User: The target is the putative selenium-dependent hydroxylase accessory protein YqeC, from Clostridia.

Target sequence: MMKIYDSSTDSFLKATGLEHLQAPVISIVGAGGKTSLIESLSEEYAFRKIRHGIFTTTHMWPVNDGNFRQTLGVVTASGKIGPPEEADVQTLIAERIPVLIEADGSRGLPCKAPEMWEPVLRPETTHVIGVLGASCLGGSVIESCHRPERVMDILKCGSEHRITAEDLVEIGSSPKGLRKNVKESQWYGLVINQVDNDFIYHEIQYIRKQLRQKGVEQLFFVRIKNK

Starting minibinder sequence: MSRRSRRDYSPPRRALERVLREIVRAQRAGEDAAREGAAQAELVRLSQEAERLFDAMTPEEQREYVRNGEAIYARIEAAER

Backbone model:
């Protein structure tokens, strides 16, 4: 039976093997709730009294201040946090603590593929987590995806194409998709997020099976509790 | 027929193509280990500008970009070789 990780009862740090690493630099790419995943991981570190840092190479909504949490970046006119100065990043990396990085934008949509300029992965990155939201299933590419032209290129489809479980496999495993610019030396794992309520069991099993065949062995189905 | 003949592109649409060329140049500069840090900082800045310019385009231009995106990127990459 495949496990769905619920943020209110389960540990994602344990599931990924991150819990015992001293200074992982974790870049999170994709769509479908990257900031919520960052917040959840940050709460796990804070509960363990582990100091950790958070920043973005694009824009992200602020993660609330809290014990053990250091968020870098400058608040912009929109209220979002933008990327920090390079010197501040270097100082943070030198502290040898866990770092969580939101490495591309998604416009709040559940699916995406990277543009030419995305992701902006720091060279210090040790772990890349790709995120796709299950809520995109059955939606059209044009309505459900950030960067729909890049998604259409990967899937060889038109803008009105309805997203299937096979499409999530392709986007999540492709070097033109969420694996873009991931080095062989870096850990890559895929999170299918937004697996809420009565998500269809057969879709989850299909996705897991196909991703393993494409060499994505680190696969997680996640539900992040609101509040 | 050629879609490039439209001379009424908005200022942000014209600027986006210039920024994409700069991004390609920065990506190539970053292949040199001695320049990796400076190229990283430049790519962060250029990525922010590209996103802002896309958002400032008209809805019609945004839809056209979506439909023609592969061809647009291929042209820019070839021109920067």
């Amino acid at each position: 039976m495949m496990k769905i990780y619920d943020s209110s009862t389960d540990s994602f740090l344990k599931a990924t093997g991150l819990e015992h690493l001293q200074a992982p630099v974790i870049s999170i790419v994709g769509a479908g709730g990257k900031t919520s995943l960052i917040e959840s991981l940050s709460e796990e570190y804070a509960f363990r009294k582990i100091r950790h840092g958070i920043f973005t190479t694009t824009h992200m909504w602020p993660v609330n201040d809290g014990n053990f949490r250091q968020t870098l970046g400058v608040v912009t006119a929109s209220g979002k946090i933008g990327p920090p100065e390079e010197a501040d990043v270097q100082t943070l990396i030198a502290e040898r603590i866990p770092v969580l990085i939101e490495a591309d934008g998604s416009r709040g949509l559940p699916c995406k593929a990277p543009e030419m300029w995305e992701p902006v992965l720091r060279p210090e990155t040790t772990h890349v987590i790709g995120v796709l939201g299950a809520s995109c299933l059955g939606g059209s590419v044009i309505e459900s995806c950030h960067r729909p032209e890049r998604v259409m290129d990967i899937l060889k489809c038109g803008s009105e194409h309805r997203i299937t479980a096979e499409d999530l496999v392709e986007i999540g495993s492709s070097p033109k998709g969420l694996r873009k610019n991931v080095k062989e030396s870096q850990w890559y794992g895929l999170v299918i997020n937004q697996v809420d309520n009565d998500f269809i069991y057969h879709e989850i099993q299909y996705i897991r099976k196909q991703l393993r065949q494409k060499g994505v062995e680190q696969l997680f189905f996640v539900r992040i509790k609101n509040k | 027929m050629s879609r490039r003949s439209r001379r009424d592109y908005s200022p942000p649409r014209r600027a986006l193509e210039r920024v994409l060329r700069e991004i390609v140049r920065a990506q190539r500069a970053g292949e040199d280990a001695a320049r990796e840090g400076a190229a990283q900082a430049e790519l962060v800045r250029l990525s922010q500008e590209a996103e802002r310019l896309f958002d400032a385009m008209t809805p019609e231009e945004q839809r056209e970009y979506v439909r023609n995106g592969e061809a647009i990127y291929a042209r820019i990459e070839a021109a920067e070789r």

All structures and binding outcomes here are computed rather than measured.

How does the mutant Y65L/Y73L compare with this start?

Advisor: It ranks higher and becomes the parent sequence. Both mutations are in the binder's third helix. Tyr65 only grazes target Glu115 and Trp117, whereas Leu65 packs against target Met116, and Leu73 keeps its predecessor's Met116 contact. Target Trp117 also trades binder Leu20 for Leu16. Leucine plausibly suits the flexible, nonpolar methionine, though neither mutation can be credited alone.

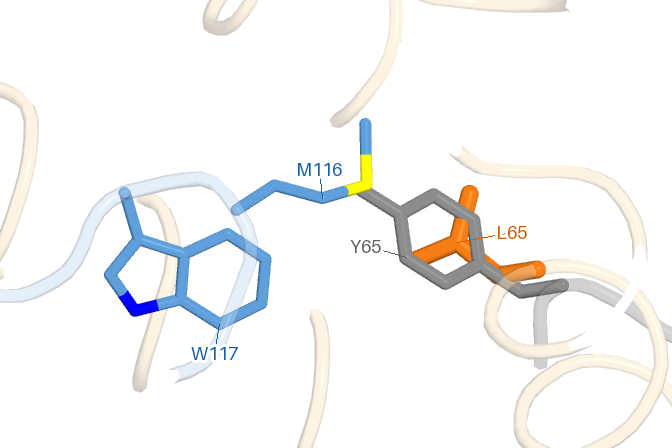
Y65L beside target Met116 and Trp117, with the old side chain gray, the new one orange and target residues blue. Only one of the repeated predictions is pictured each time, with dashes for its possible hydrogen bonds; only those that persist from model to model count as bonds in the text.

User: What about I23L/E70N?

Advisor: Predicted affinity is lower, so the parent sequence stays. In the binder's first helix, Leu23 meets target Trp117 more fully than Ile23 does. In the third, however, neutral Asn70 gives up Glu70's salt bridge to target Lys176, which may outweigh the added packing.

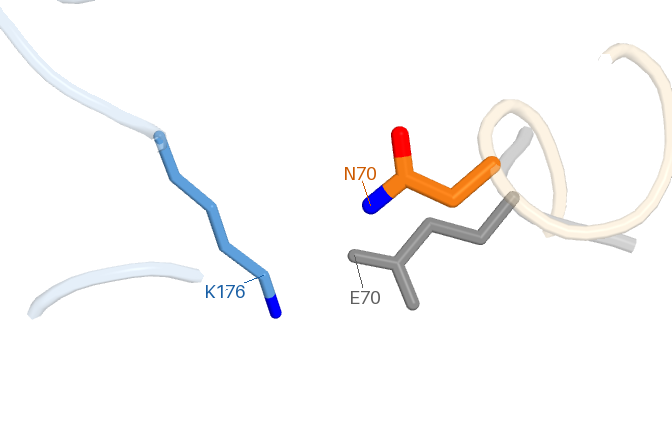
E70N with target Lys176.

User: And A50I/L65Y?

Advisor: This mutant is far less likely to bind, by the model, and has no reliable pose. Binder Ala50, in the second helix, lies against target Trp117, where isoleucine may not fit. Restoring Tyr65 also removes the leucine that contacts target Met116, so both mutations could contribute.

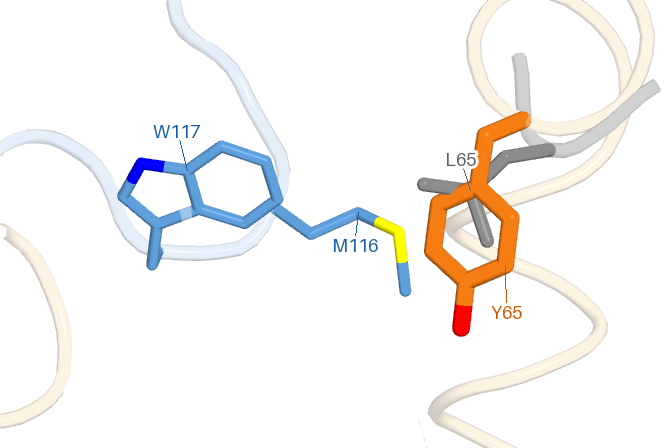
L65Y overlaid on the parent's pose, near target Met116 and Trp117.

User: What does Q62K do?

Advisor: It ranks far higher and is carried forward. Binder Gln62, in the third helix, has no steady partner, while Lys62 just reaches target Glu149, and binder Val66 gains packing against target Asp153. A positive charge probably suits this acidic patch, although such modest contacts don't fully explain the size of the gain.

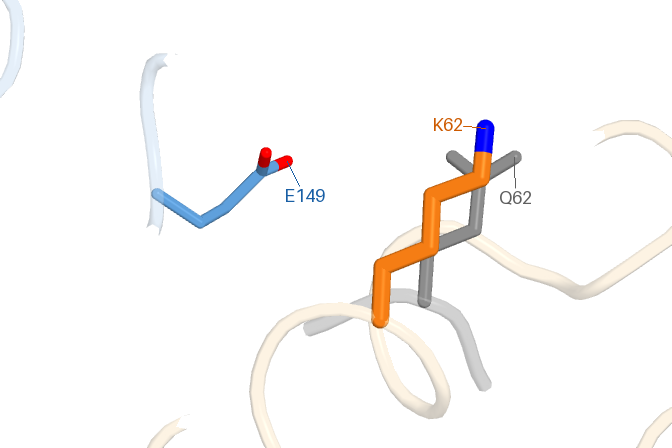
Q62K with target Glu149.

User: How does S47I/L65D fare?

Advisor: Its predicted affinity is far lower, and no dependable complex emerges. The binder's small Ser47 sits at the edge of target Trp117 and Val120, where isoleucine may be crowded. Asp65 puts a charge where leucine meets the nonpolar target Met116. Either could be responsible.

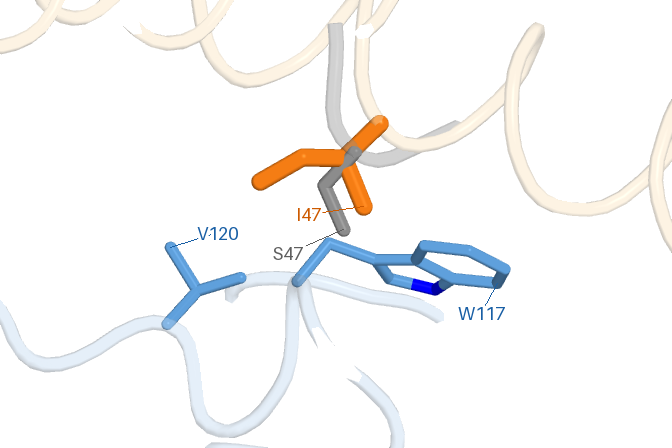
S47I beside target Trp117 and Val120.

User: What happens with E51V/L73G?

Advisor: The mutant ranks far lower, with no convincing placement on the target. Binder Glu51, in the second helix, forms salt bridges with target Arg107 and Arg147 and a hydrogen bond to Trp117, none of which a valine side chain can make. Gly73 removes a side chain resting on target Met116 and may also loosen its own helix.

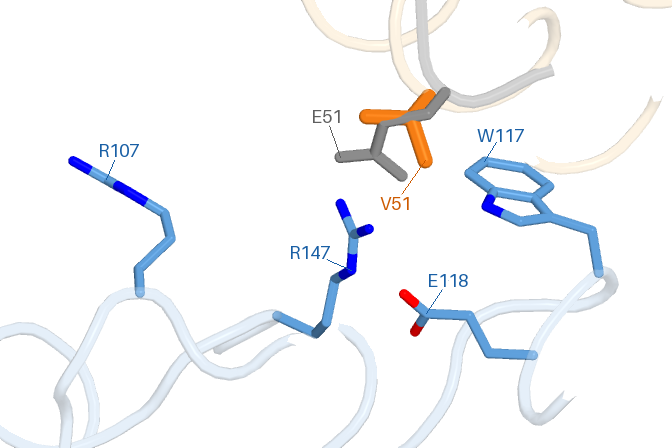
E51V among target Arg107, Trp117, Glu118 and Arg147.

User: And E51K by itself?

Advisor: By the model, it is far less likely to bind, and its pose is uncertain. Reversing the charge might ease repulsion from target Glu118, but it sets a positive side chain where the parent pairs with target Arg107 and Arg147. The arginines appear to matter more.

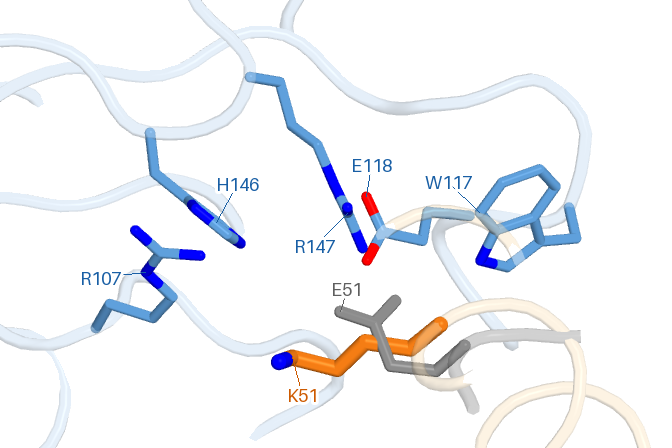
E51K among target Arg107, Trp117, Glu118, His146 and Arg147.

User: Where does L20Y/K62Q rank?

Advisor: Far lower than the parent sequence. In the binder's first helix, Tyr20 reaches target Trp117 as well as Met116, but binder Leu65 loses Met116 and Val66 loses target Asp153. Gln62 still brushes target Glu149, now without a complementary charge. That reversal undoes a large predicted gain, so the tyrosine's share is unclear.

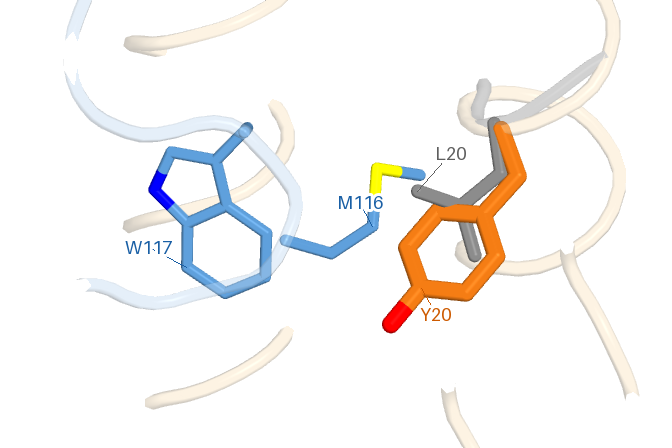
L20Y with target Met116 and Trp117.

User: What about the mutant V66Y/G69W?

Advisor: Predicted affinity is lower. In the binder's third helix, Val66 rests against target Glu149, Arg150 and Asp153. Tyr66 gives up Asp153 and hydrogen-bonds to target Glu115, while Trp69 packs against target Met116 and Arg150, where glycine offers almost nothing. Meanwhile binder Leu16 loses target Trp117 and binder Phe54 loses Glu115, suggesting that the large rings disturb the fit elsewhere.

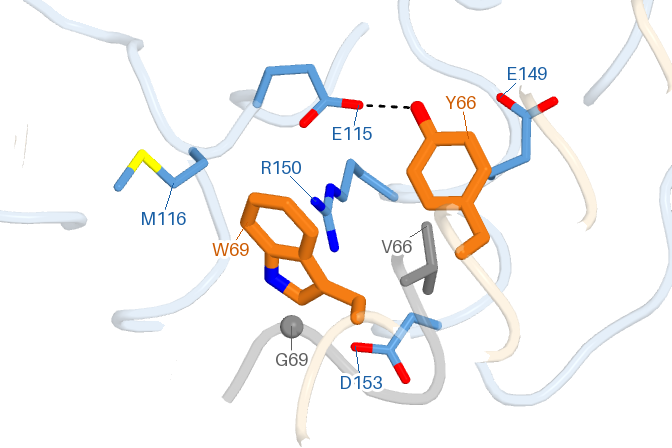
V66Y/G69W with target Glu115, Met116, Glu149, Arg150 and Asp153.

User: How does V66W compare?

Advisor: It ranks far lower. Binder Trp66 keeps target Glu149 and Asp153 but loses the valine's contact with Arg150. The indole may be too bulky to sit well against this target helix.

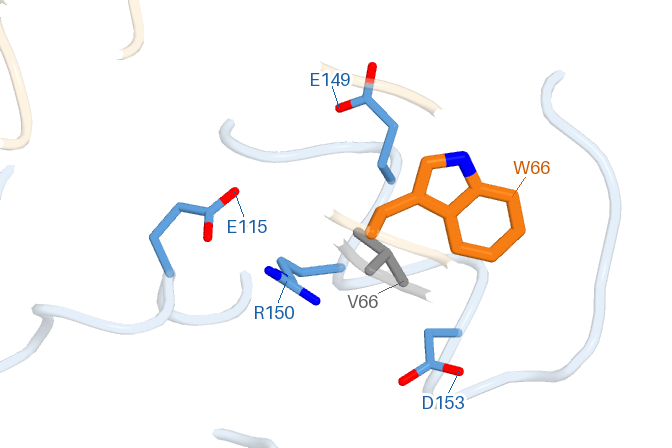
V66W near target Glu115, Glu149, Arg150 and Asp153.

User: And L20Y/A50E?

Advisor: Binding is far less likely, by the model, which settles on no trustworthy pose. Binder Glu50 puts a long, charged side chain where a methyl group meets target Trp117, near the acidic Glu118. Tyr20 also adds bulk where leucine touches target Met116, and the two effects can't be separated.

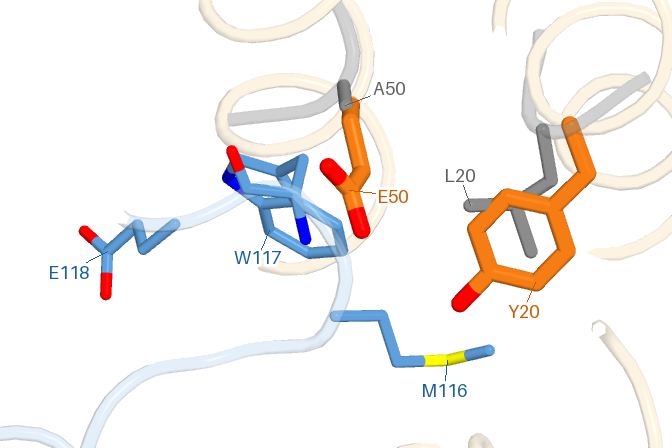
L20Y/A50E overlaid on the parent's pose, with target Met116, Trp117 and Glu118.

User: What does Q40F/L65F do?

Advisor: Predicted affinity is about the same, and the parent sequence is kept. In the binder's second helix, Phe40 retains glutamine's contacts with target Arg122 and Pro123 and adds target Thr57, Val120 and Leu121. Binder Phe65 touches target Trp117 as well as Met116. Losses elsewhere, including the hydrogen bond from binder Glu51 to Trp117, may offset the extra packing.

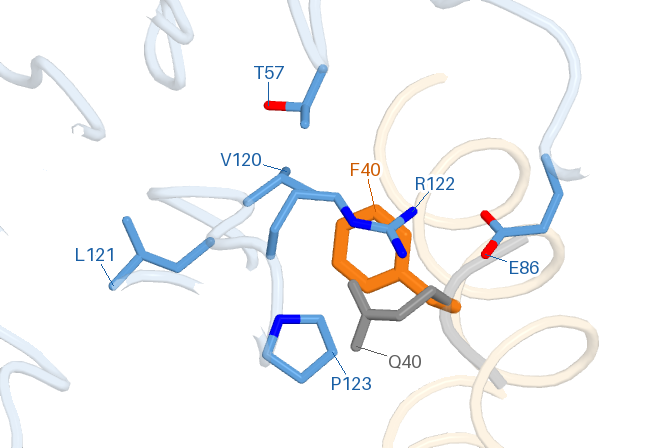
Q40F with target Thr57, Glu86, Val120, Leu121, Arg122 and Pro123.

User: How about A33E/S47L?

Advisor: This mutant ranks far lower. Binder position 33 has no lasting target contact in either form. Leu47 packs against target Trp117 and Val120, which serine only skims, but binder Glu36 loses target Pro123 and binder Glu70 loses its salt bridge to target Lys176. The leucine may wedge the surfaces apart, though an effect of Glu33 can't be excluded.

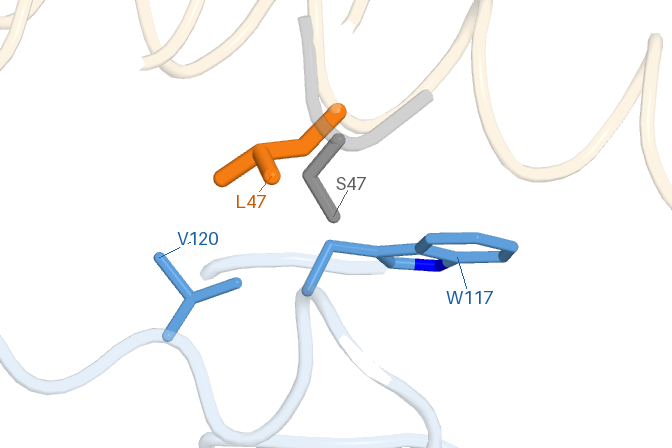
S47L beside target Trp117 and Val120.

User: What is predicted for V66K?

Advisor: Far lower predicted affinity. Binder Lys66 gains a salt bridge to target Glu149 and a backbone hydrogen bond with Arg150, yet loses valine's packing against Arg150 and Asp153. Binder Phe54 also parts from target Glu115. Together with the aromatic mutants, this suggests that a compact fit at position 66 counts for more than added polar bonds.

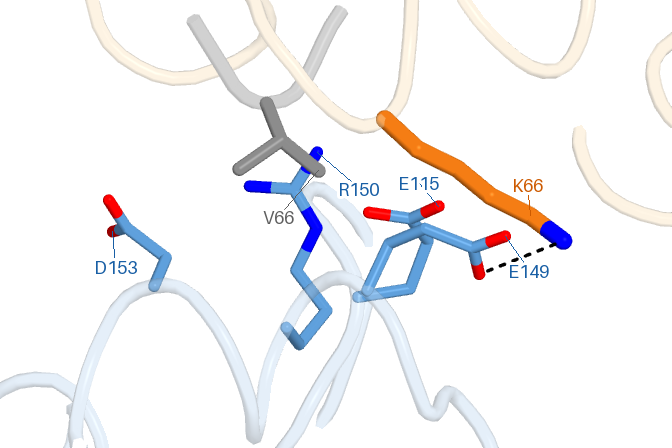
V66K near target Glu115, Glu149, Arg150 and Asp153.

User: And E51N/F54H?

Advisor: It is more likely to bind, by the model, and becomes the parent sequence. Binder Asn51 gives up the salt bridges but hydrogen-bonds to target Trp117 and Arg147, with no negative charge beside target Glu118. One turn along the second helix, His54 keeps phenylalanine's packing against target Glu115 and Trp117 and adds hydrogen bonds to Glu115 and Arg147. Neutral polar groups seem to suit this patch of mixed charges, though the gain belongs to the pair.

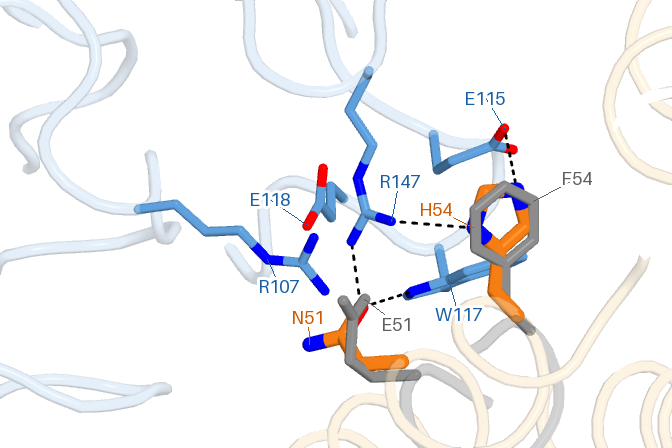
E51N/F54H with target Arg107, Glu115, Trp117, Glu118 and Arg147.

User: How does I23V/L65P fare?

Advisor: It ranks far lower. Binder Val23 gains packing against target Met116 and Trp117, but Pro65 loses leucine's hold on both and only grazes target Arg150. Proline also lacks the backbone hydrogen that a helix relies on, making it the likelier cause.

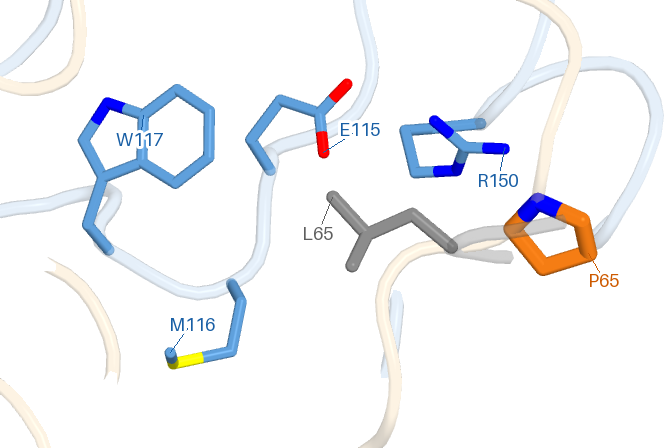
L65P with target Glu115, Met116, Trp117 and Arg150.

User: What about H54V?

Advisor: Predicted affinity is lower. Binder Val54 still touches target Trp117, but the packing against target Glu115 and the hydrogen bonds to Glu115 and Arg147 are gone. This single mutation supports a role for histidine's polar ring.

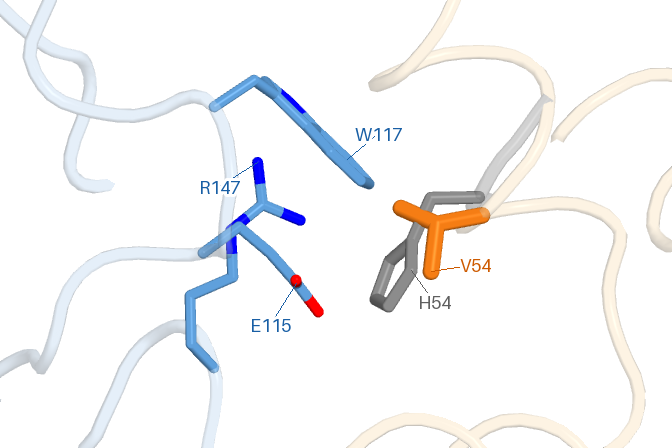
H54V beside target Glu115, Trp117 and Arg147.

User: And V44I/H54F?

Advisor: The mutant ranks lower. Binder Ile44 meets target Thr57 and Pro83, just as valine does. Binder Phe54 preserves the packing against target Glu115 and Trp117 but cannot make histidine's hydrogen bonds. Their loss is the likelier explanation, although the extra bulk at position 44 may contribute.

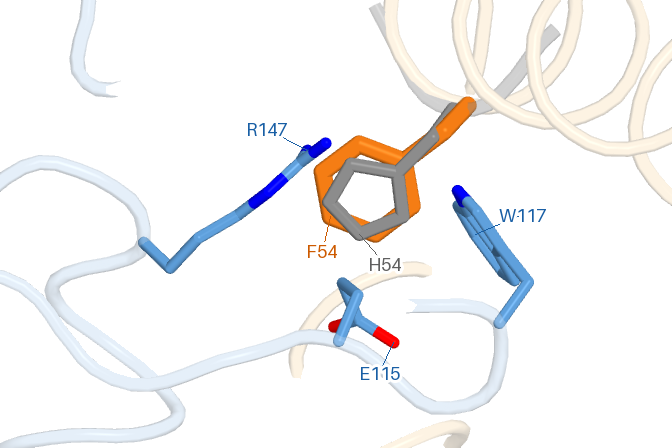
H54F beside target Glu115, Trp117 and Arg147.

User: Which design ranks highest overall, and what does this target want from a binder?

Advisor: The design carrying E51N/F54H/Q62K/Y65L/Y73L, which ranks far higher than the start and has a confidently predicted interface.

Its sequence: MSRRSRRDYSPPRRALERVLREIVRAQRAGEDAAREGAAQAELVRLSQEANRLHDAMTPEEKRELVRNGEAILARIEAAER

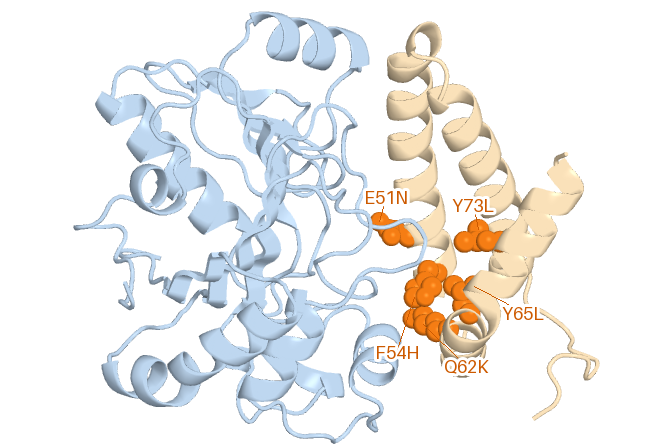
The whole final complex, with the target pale blue, the binder pale orange and side chains that differ from the start as orange spheres.

The predictions favor a nonpolar surface around target Met116 and Trp117, built from binder Leu16, Leu20, Leu65, Leu73 and the small Ala50. Beside it, they favor hydrogen-bonding side chains, with binder Asn51 and His54 together engaging target Glu115, Trp117 and Arg147, while binder Asp55 pairs with target Arg107. Against the target helix bearing Glu149, Arg150 and Asp153, they prefer a positive Lys62 and a compact Val66. Binder Glu36 and Gln40 rest on target Pro123, and binder Val44 and Gln48 cover target Thr57, His59 and Pro83.

They disfavor lysine at binder position 51, long or bulky side chains at 66, and replacing His54. Paired mutations also argue, less directly, against enlarging Ser47 or Ala50 and against aspartate or proline at 65. Added contacts alone do not assure higher predicted affinity, especially when existing ones are lost elsewhere.